The target, a single-stranded DNA-binding protein from Bifidobacterium pseudocatenulatum: MRIEASGYAGGPAEHDGGKPTLSIGVNQGYWSKTENKWVDQGTVWLRITPRTPKAQKELDYARRGSIVHVTGELTIRTYERRDGGKGVSYDVYADSVSYGHAQTNEPTMKGSSSC

The starting design, a 94-residue minibinder: DTYRVEFALENPNNYLRFYFDMSAETVRALDRASDDELAALFASALRKQFREDSGREPDEDEEEAISSGARLLVSMYRAAEISSTAYVRVERAQ

A model of the two together, with the target as the first chain:
Amino acid sequence: MRIEASGYAGGPAEHDGGKPTLSIGVNQGYWSKTENKWVDQGTVWLRITPRTPKAQKELDYARRGSIVHVTGELTIRTYERRDGGKGVSYDVYADSVSYGHAQTNEPTMKGSSSC
Amino acid sequence: DTYRVEFALENPNNYLRFYFDMSAETVRALDRASDDELAALFASALRKQFREDSGREPDEDEEEAISSGARLLVSMYRAAEISSTAYVRVERAQ
């Protein structure tokens, strides 16, 4: 499944098995038209692995709080947590990785979305 | 014909966009789909991706993970109905 996402890095990339992996948190909040307020639905954590050499190099620039833009293929995997239990990860096999700058929380999407 | 269906949540500095390639039949079914029907469709797509990546069938834990991811995608799809910062866009892919 194709994904494009932007979120906040939880820390620097980790190297397990020779390639960097990066976790980014994407807030699922949205502006409710019917309630005219912000609705917070928590954070989706994406695990980013590089699909291209360029994406691989870019992942090493991440620091905790970096705004990371990613495009790639989403899949679901299980992994072994440090405590020995099983976890679920939302893995993005990234074609591209880039960085943004923090923006103020203002409604900038009004009238620009299609649908 | 194949359609690309884009599902999006967009905020400053924060967005999720998913893209499915769907038949015209599947696109028409989305308008009437229950949450369970959407979850089944998204789980099928995630399971297909799992098979392509791993070369095997998911085990019981992996099926639960796929189901969890599918429910996330349903929540994003439904947010588009009530949010000014969420949308679903359908485009002809071919």
């Amino acid at each position: 499944m194709r994904i494009e996402a932007s979120g906040y890095a939880g820390g620097p990339a980790e190297h397990d098995g020779g390639k960097p992996t990066l976790s980014i948190g994407v807030n699922q909040g949205y502006w409710s038209k019917t309630e005219n307020k912000w609705v917070d639905q928590g954070t989706v954590w994406l695990r980013i692995t590089p699909r291209t050499p360029k994406a691989q190099k870019e992942l090493d620039y991440a620091r905790r709080g970096s705004i990371v833009h990613v495009t790639g293929e989403l899949t679901i995997r299980t992994y072994e947590r440090r405590d020995g239990g099983k976890g679920v990860s939302y893995d993005v096999y990234a074609d591209s990785v880039s960085y943004g700058h923090a923006q103020t929380n203002e409604p900038t999407m009004k009238g620009s979305s299609s649908c | 014909d194949t359609y690309r269906v884009e599902f999006a949540l967009e905020n400053p500095n924060n967005y999720l966009r998913f893209y499915f390639d769907m038949s015209a039949e599947t696109v028409r079914a989305l308008d009437r789909a229950s949450d369970d029907e959407l979850a089944a469709l998204f789980a099928s797509a995630l399971r297909k991706q799992f098979r392509e990546d791993s070369g095997r069938e998911p085990d019981e834990d992996e099926e639960e993970a796929i189901s969890s991811g599918a429910r996330l995608l349903v929540s994003m799809y439904r947010a588009a109905e009530i949010s000014s910062t969420a949308y679903v866009r359908v485009e002809r892919a071919q």

The site was mostly β-strand. The binder's second strand paired with the target's Arg2 to Ser6, its second helix met target Met1, and its third helix and the following loop stretched from target Val88 and Tyr90 to the segment spanning Tyr30 to Lys33.

All structures and binding outcomes here are computational predictions, not assay results. Each candidate was made from, and compared with, the best design so far, called the incumbent. Mutations always refer to the binder.

The first candidate was p.Asn14Ser + p.Tyr15Phe, both in the second strand. Asn14 lay against target Val26 and Asn27, while Tyr15 covered target Glu4 to Ser6 and hydrogen-bonded to His69. The predicted strength of binding held steady, and the starting design stayed. Ser14 preserved a hydrogen bond to the Asn27 backbone, and Phe15 kept the packing and strand pairing, suggesting that the lost His69 bond was dispensable.

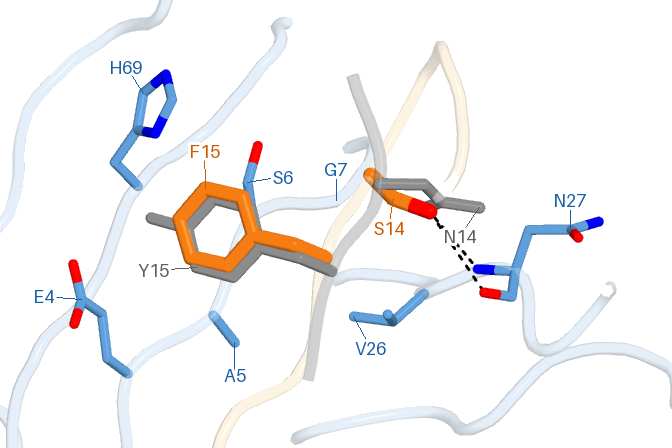
p.Asn14Ser + p.Tyr15Phe near target Glu4 to Ser6, Asn27 and His69, with old side chains gray, new ones orange and target residues blue. Only one of the repeated predictions is pictured each time, with dashes for its possible hydrogen bonds; some don't hold up in repeat predictions, and the text doesn't count them.

Next, p.Asn14Ser + p.Tyr19Phe paired the same serine with a change farther along the strand, where Tyr19 rested on target Arg2 and Glu4 and hydrogen-bonded to the latter. Edited this way, the binder was predicted to bind more strongly, and it became the incumbent. Phe19 kept the packing and the backbone pairing with Arg2 but lost the Glu4 bond. That bond may not have repaid the cost of stripping water from the hydroxyl, although neither mutation was tested alone.

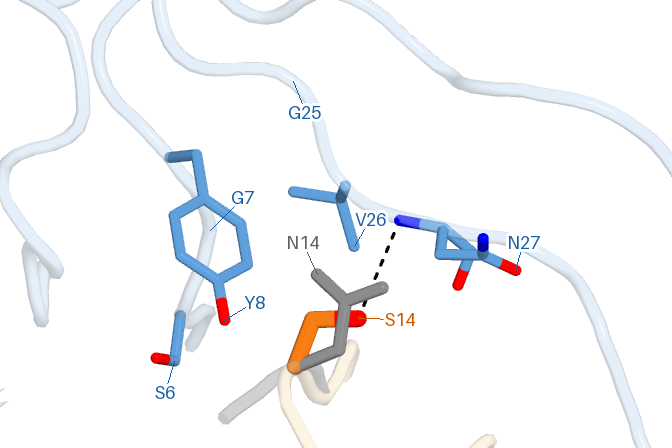
p.Asn14Ser near target Ser6, Tyr8, Val26 and Asn27.

In p.Tyr15Phe + p.Ser83Met, the tyrosine touching target His69 was replaced along with a loop serine that contacted target Tyr30 and hydrogen-bonded to the Trp31 backbone. Estimated affinity was far lower than the incumbent's, and no reliable bound structure emerged. Since Phe15 had been tolerated earlier, suspicion falls on Met83, whose longer, nonpolar side chain may not fit where serine did.

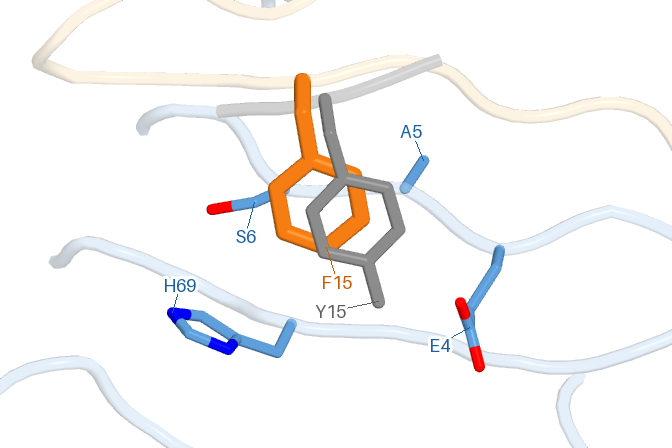
p.Tyr15Phe beside target Glu4, Ala5, Ser6 and His69.

The candidate p.Arg17Phe + p.Asp53Tyr replaced a strand arginine salt-bridged to target Glu4 and a second-helix aspartate touching target Tyr93. Versus the incumbent, it was predicted to bind far worse, and the model could not place it with confidence. Either aromatic ring might have crowded the interface, but there were no dependable contacts to show which.

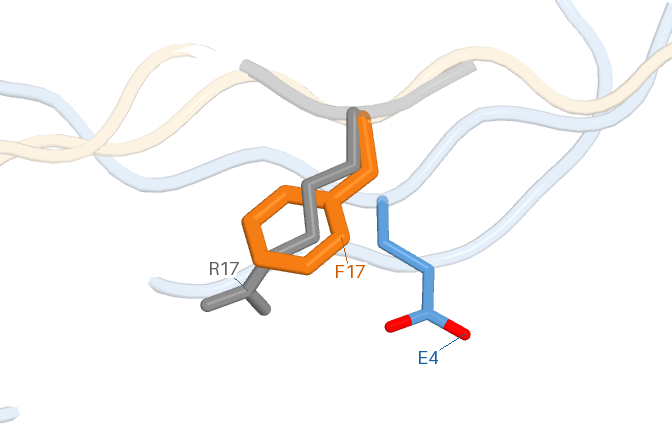
p.Arg17Phe next to target Glu4.

Then came p.Phe20Leu + p.Ile82Val. Phe20 sat on target Met1, and Ile82, at the end of the third helix, met target Tyr30 and paired with the Lys33 backbone. Predicted binding strengthened, and both mutations were carried forward. The smaller residues kept those contacts, and Val82 also reached target Thr34. The third helix added packing on target Arg77 and Thr78, while some contacts elsewhere lapsed. Trimming may have let the binder settle differently, though the credit cannot be divided.

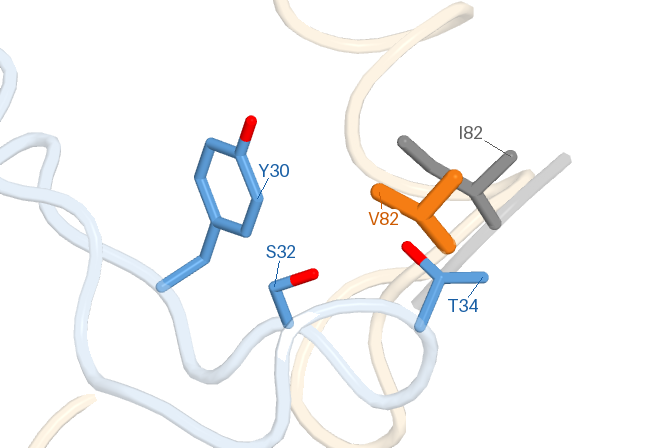
p.Ile82Val among target Tyr30, Ser32 and Thr34.

The pair p.Glu64Leu + p.Val82Ile reversed the change beside target Tyr30 and replaced a third-helix glutamate that touched target Thr78 and formed a salt bridge with Lys86. The binder was expected to bind about as strongly, so the incumbent remained. Leu64 only grazed those partners, and Ile82 matched valine's contacts. The salt bridge apparently mattered little, as is common for charge pairs near solvent.

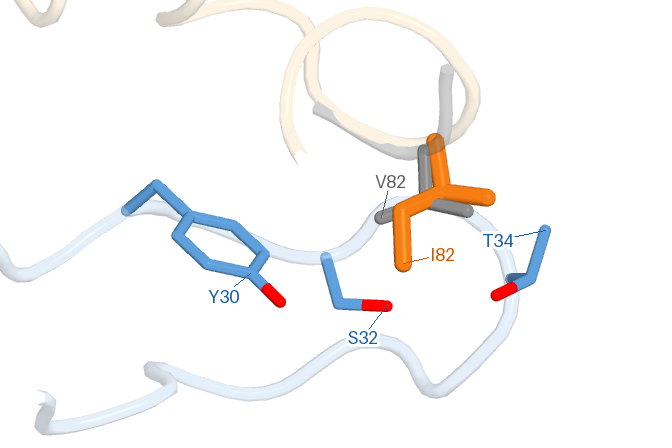
p.Val82Ile with target Tyr30, Ser32 and Thr34.

In p.Asn13Ile + p.Phe19Glu, the loop residue Asn13 had hydrogen-bonded to target Tyr8 and the Gln103 backbone, and Phe19 had covered target Arg2 and Glu4. Estimated affinity was close to the incumbent's, and neither mutation was kept. Ile13 traded its hydrogen bonds for packing on Tyr8 and Asn27, and Glu19 retained only the backbone pairing. The ring thus seemed optional, unless new contacts from binder residues 11 to 14 offset its loss.

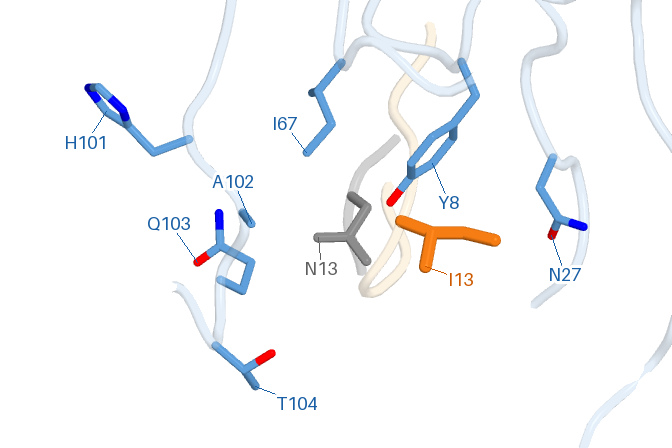
p.Asn13Ile near target Tyr8, Asn27, Ile67 and Gln103.

The next candidate was p.Glu10His + p.Arg17Ile. Glu10, in the first strand, had no consistent partner, whereas Arg17 had its salt bridge to target Glu4. Against the incumbent, which stayed, it was modelled to bind about equally well. His10 found no partner either, and Ile17 still paired with and lay against Glu4. Isoleucine suits β-strands, and its tolerance suggests that lost charge alone did not explain the earlier drop with Phe17 and Tyr53.

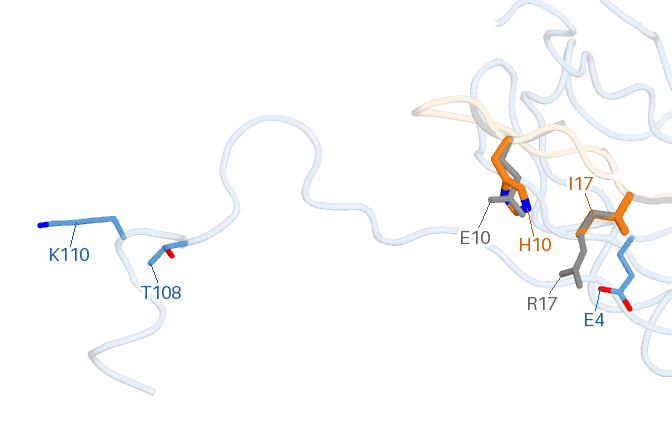
p.Glu10His + p.Arg17Ile with target Glu4, Thr108 and Lys110.

With p.Phe18Leu + p.Glu64Ile, the changes fell on a strand ring touching target Met1, Ile3 and Leu74, and on the glutamate bridging to target Lys86. The predicted strength of binding grew, giving a new incumbent. Leu18 kept Met1 and Ile3 but no longer reached Leu74, Ile64 leaned on Lys86, and binder Ser68 gained a hydrogen bond to target Tyr90. Leucine may fit this aliphatic patch more easily, and isoleucine can pack along a lysine's carbon chain, but either could account for the gain.

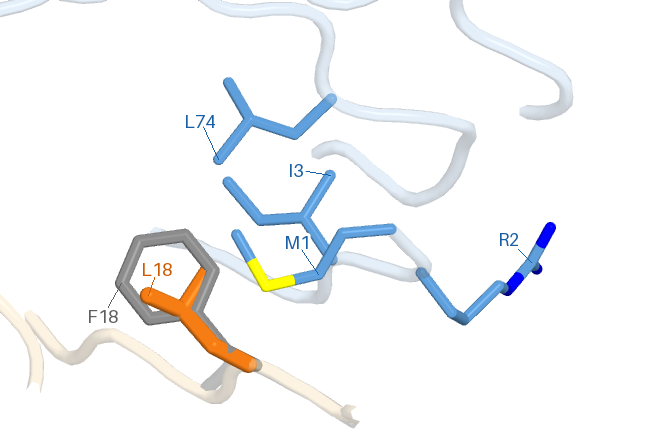
p.Phe18Leu against target Met1, Arg2, Ile3 and Leu74.

In p.Tyr15Val + p.Asp53Arg, Tyr15 still spanned target Glu4 to Ser6 and bonded to His69, while Asp53 now lacked a regular partner. With these mutations the binder was predicted to bind just as strongly, and they were set aside. Val15 kept only its pairing and packing with Ser6, and Arg53 formed a salt bridge with target Glu73. The backbone at position 15 may have mattered more than the ring.

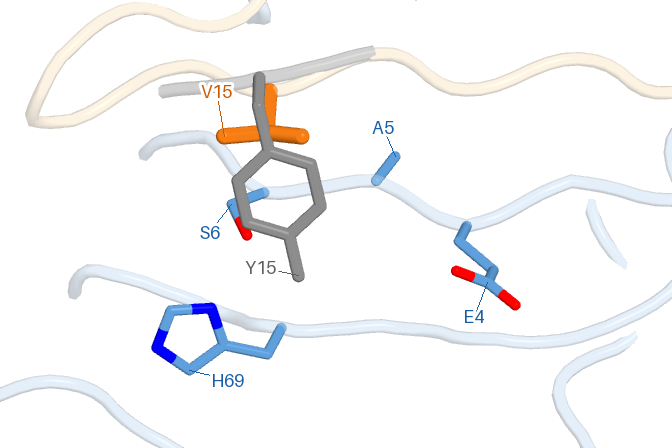
p.Tyr15Val beside target Glu4, Ala5, Ser6 and His69.

The same valine appeared in p.Asn11Gln + p.Tyr15Val. Asn11, in the first strand, hydrogen-bonded to the target's Asn27 backbone and touched Trp38. Affinity was estimated to be near that of the incumbent, which was retained. The longer Gln11 stayed on Trp38 and bonded to the Gly29 backbone instead, so either amide seemed to serve. Val15 again held Ser6, this time without Arg53 to compensate.

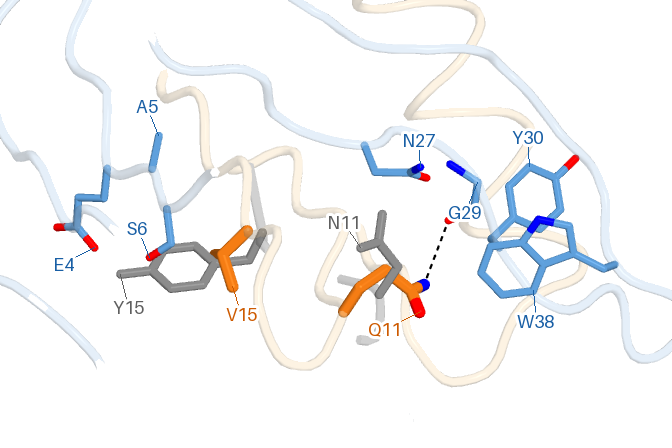
p.Asn11Gln + p.Tyr15Val with target Glu4 to Ser6, Asn27, Gly29 and Trp38.

Both mutations in p.Gln49Glu + p.Asp53Arg lay in the second helix, where Gln49 touched target Met1 and hydrogen-bonded to its backbone, and Asp53 was unengaged. Versus the incumbent, predicted binding was about equal, so nothing was adopted. The similarly shaped Glu49 reproduced glutamine's contacts. Arg53 found no lasting partner here, suggesting that its earlier salt bridge was incidental.

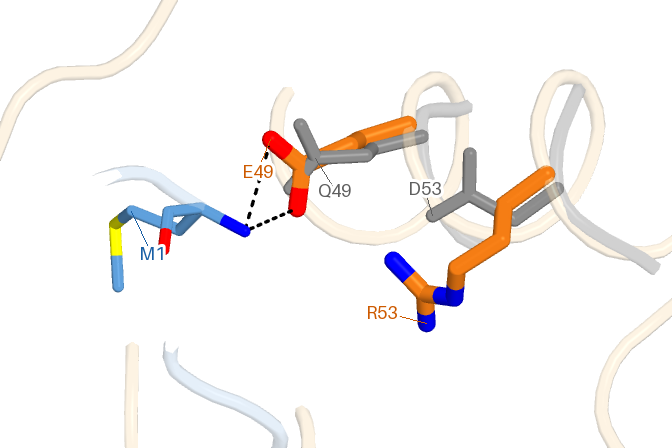
p.Gln49Glu + p.Asp53Arg with target Met1.

The candidate p.Ser14Arg + p.Leu16Ala returned to the second strand, where Ser14 bonded to the target's Asn27 backbone and Leu16 rested on target Ile3. Predicted binding weakened, and the candidate was dropped. Arg14 lay on Tyr8 and Asn27 without that bond, Ala16 merely brushed the target, and binder Leu20 lost target Met1. A gap over Ile3 is a plausible cause, as is the missing bond, which both asparagine and serine had supplied.

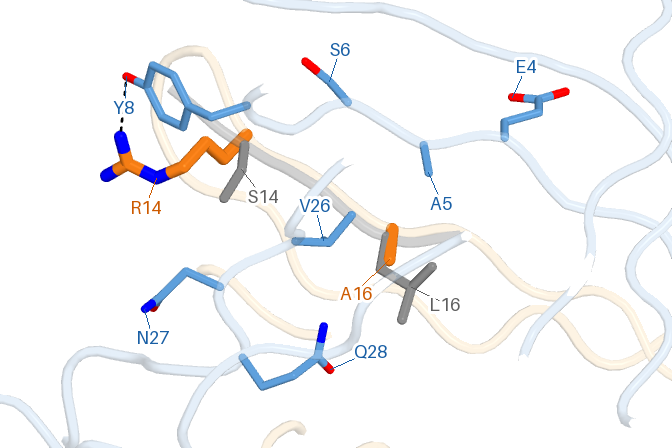
p.Ser14Arg + p.Leu16Ala among target Glu4 to Ser6, Tyr8, Val26 and Asn27.

In p.Asn13Val + p.Val82Ile, Asn13 had touched and hydrogen-bonded to target Tyr8, and Val82 had met target Tyr30, Lys33 and Thr34. So edited, the binder was expected to bind about as strongly, leaving the incumbent in place. Val13 packed against Tyr8 and Asn27, as isoleucine had, and Ile82 changed no contacts. Both positions appeared to accept either branched side chain.

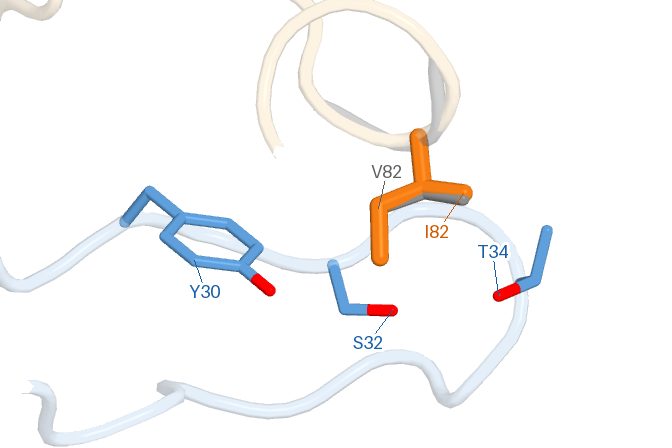
p.Val82Ile near target Tyr30, Ser32 and Thr34.

The pair p.Leu9Gln + p.Gln49Glu changed a first-strand leucine lying on target Gln28 and Tyr30, plus the glutamine at target Met1. Estimated affinity was similar to the incumbent's, and neither was carried forward. Glu49 again mimicked glutamine, and Gln9 swapped packing for a hydrogen bond to the target's Gly29 backbone, perhaps an even trade.

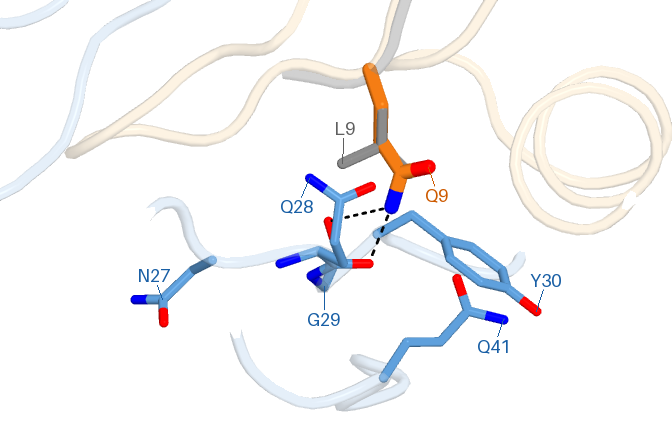
p.Leu9Gln beside target Asn27 to Tyr30 and Gln41.

In p.Pro12Phe + p.Ile64Thr, the first-strand proline had only skimmed target Trp38, and Ile64 had leaned on target Lys86. Relative to the incumbent, it was predicted to bind far worse, with no trustworthy binding arrangement. Position 64 had accepted glutamate, leucine and isoleucine, which makes Phe12 the likelier cause: proline may have shaped the approach to the adjacent loop. Thr64 could not be excluded.

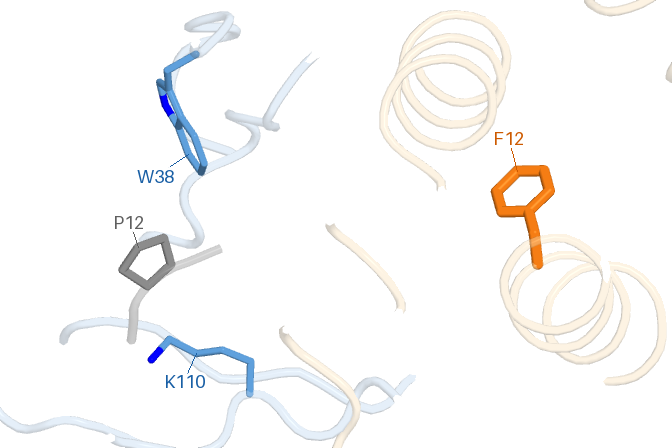
p.Pro12Phe laid onto the incumbent's pose, with target Trp38 and Lys110.

The best design combined p.Asn14Ser + p.Phe18Leu + p.Tyr19Phe + p.Phe20Leu + p.Glu64Ile + p.Ile82Val. It had a confidently modelled interface and was predicted to bind far better than the start.

Its sequence: DTYRVEFALENPNSYLRLFLDMSAETVRALDRASDDELAALFASALRKQFREDSGREPDEDEEIAISSGARLLVSMYRAAEVSSTAYVRVERAQ

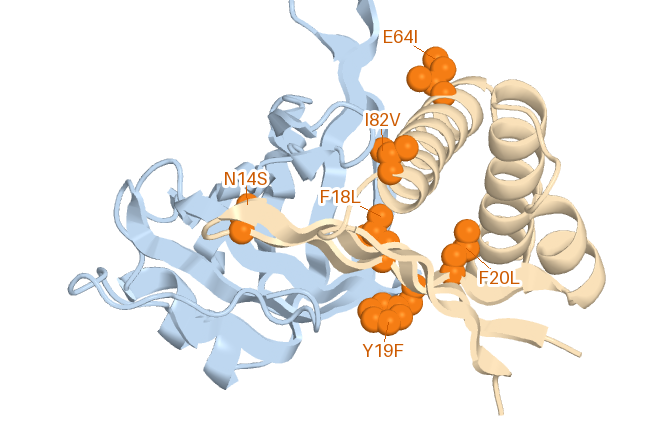
The final complex, with the target pale blue, the binder pale orange and side chains that differ from the start as orange spheres.

For this target, the predictions favor a binder strand whose backbone at positions 15, 17 and 19 pairs with target Ser6, Glu4 and Arg2, with considerable freedom in those side chains. They favor leucines at binder positions 16, 18 and 20 over target Met1 and Ile3, and a small polar residue at 14 to bond with the target's Asn27 backbone. In and just after the third helix, they favor isoleucine at 64 against target Lys86, Ser68 at target Tyr90, and valine or isoleucine at 82 with Ser83 around target Tyr30.

Individual salt bridges appeared expendable. The changes to avoid, each implicated only as part of a pair, are methionine at binder position 83, aromatic rings at 12, 17 or 53, arginine at 14, alanine at 16 and possibly threonine at 64.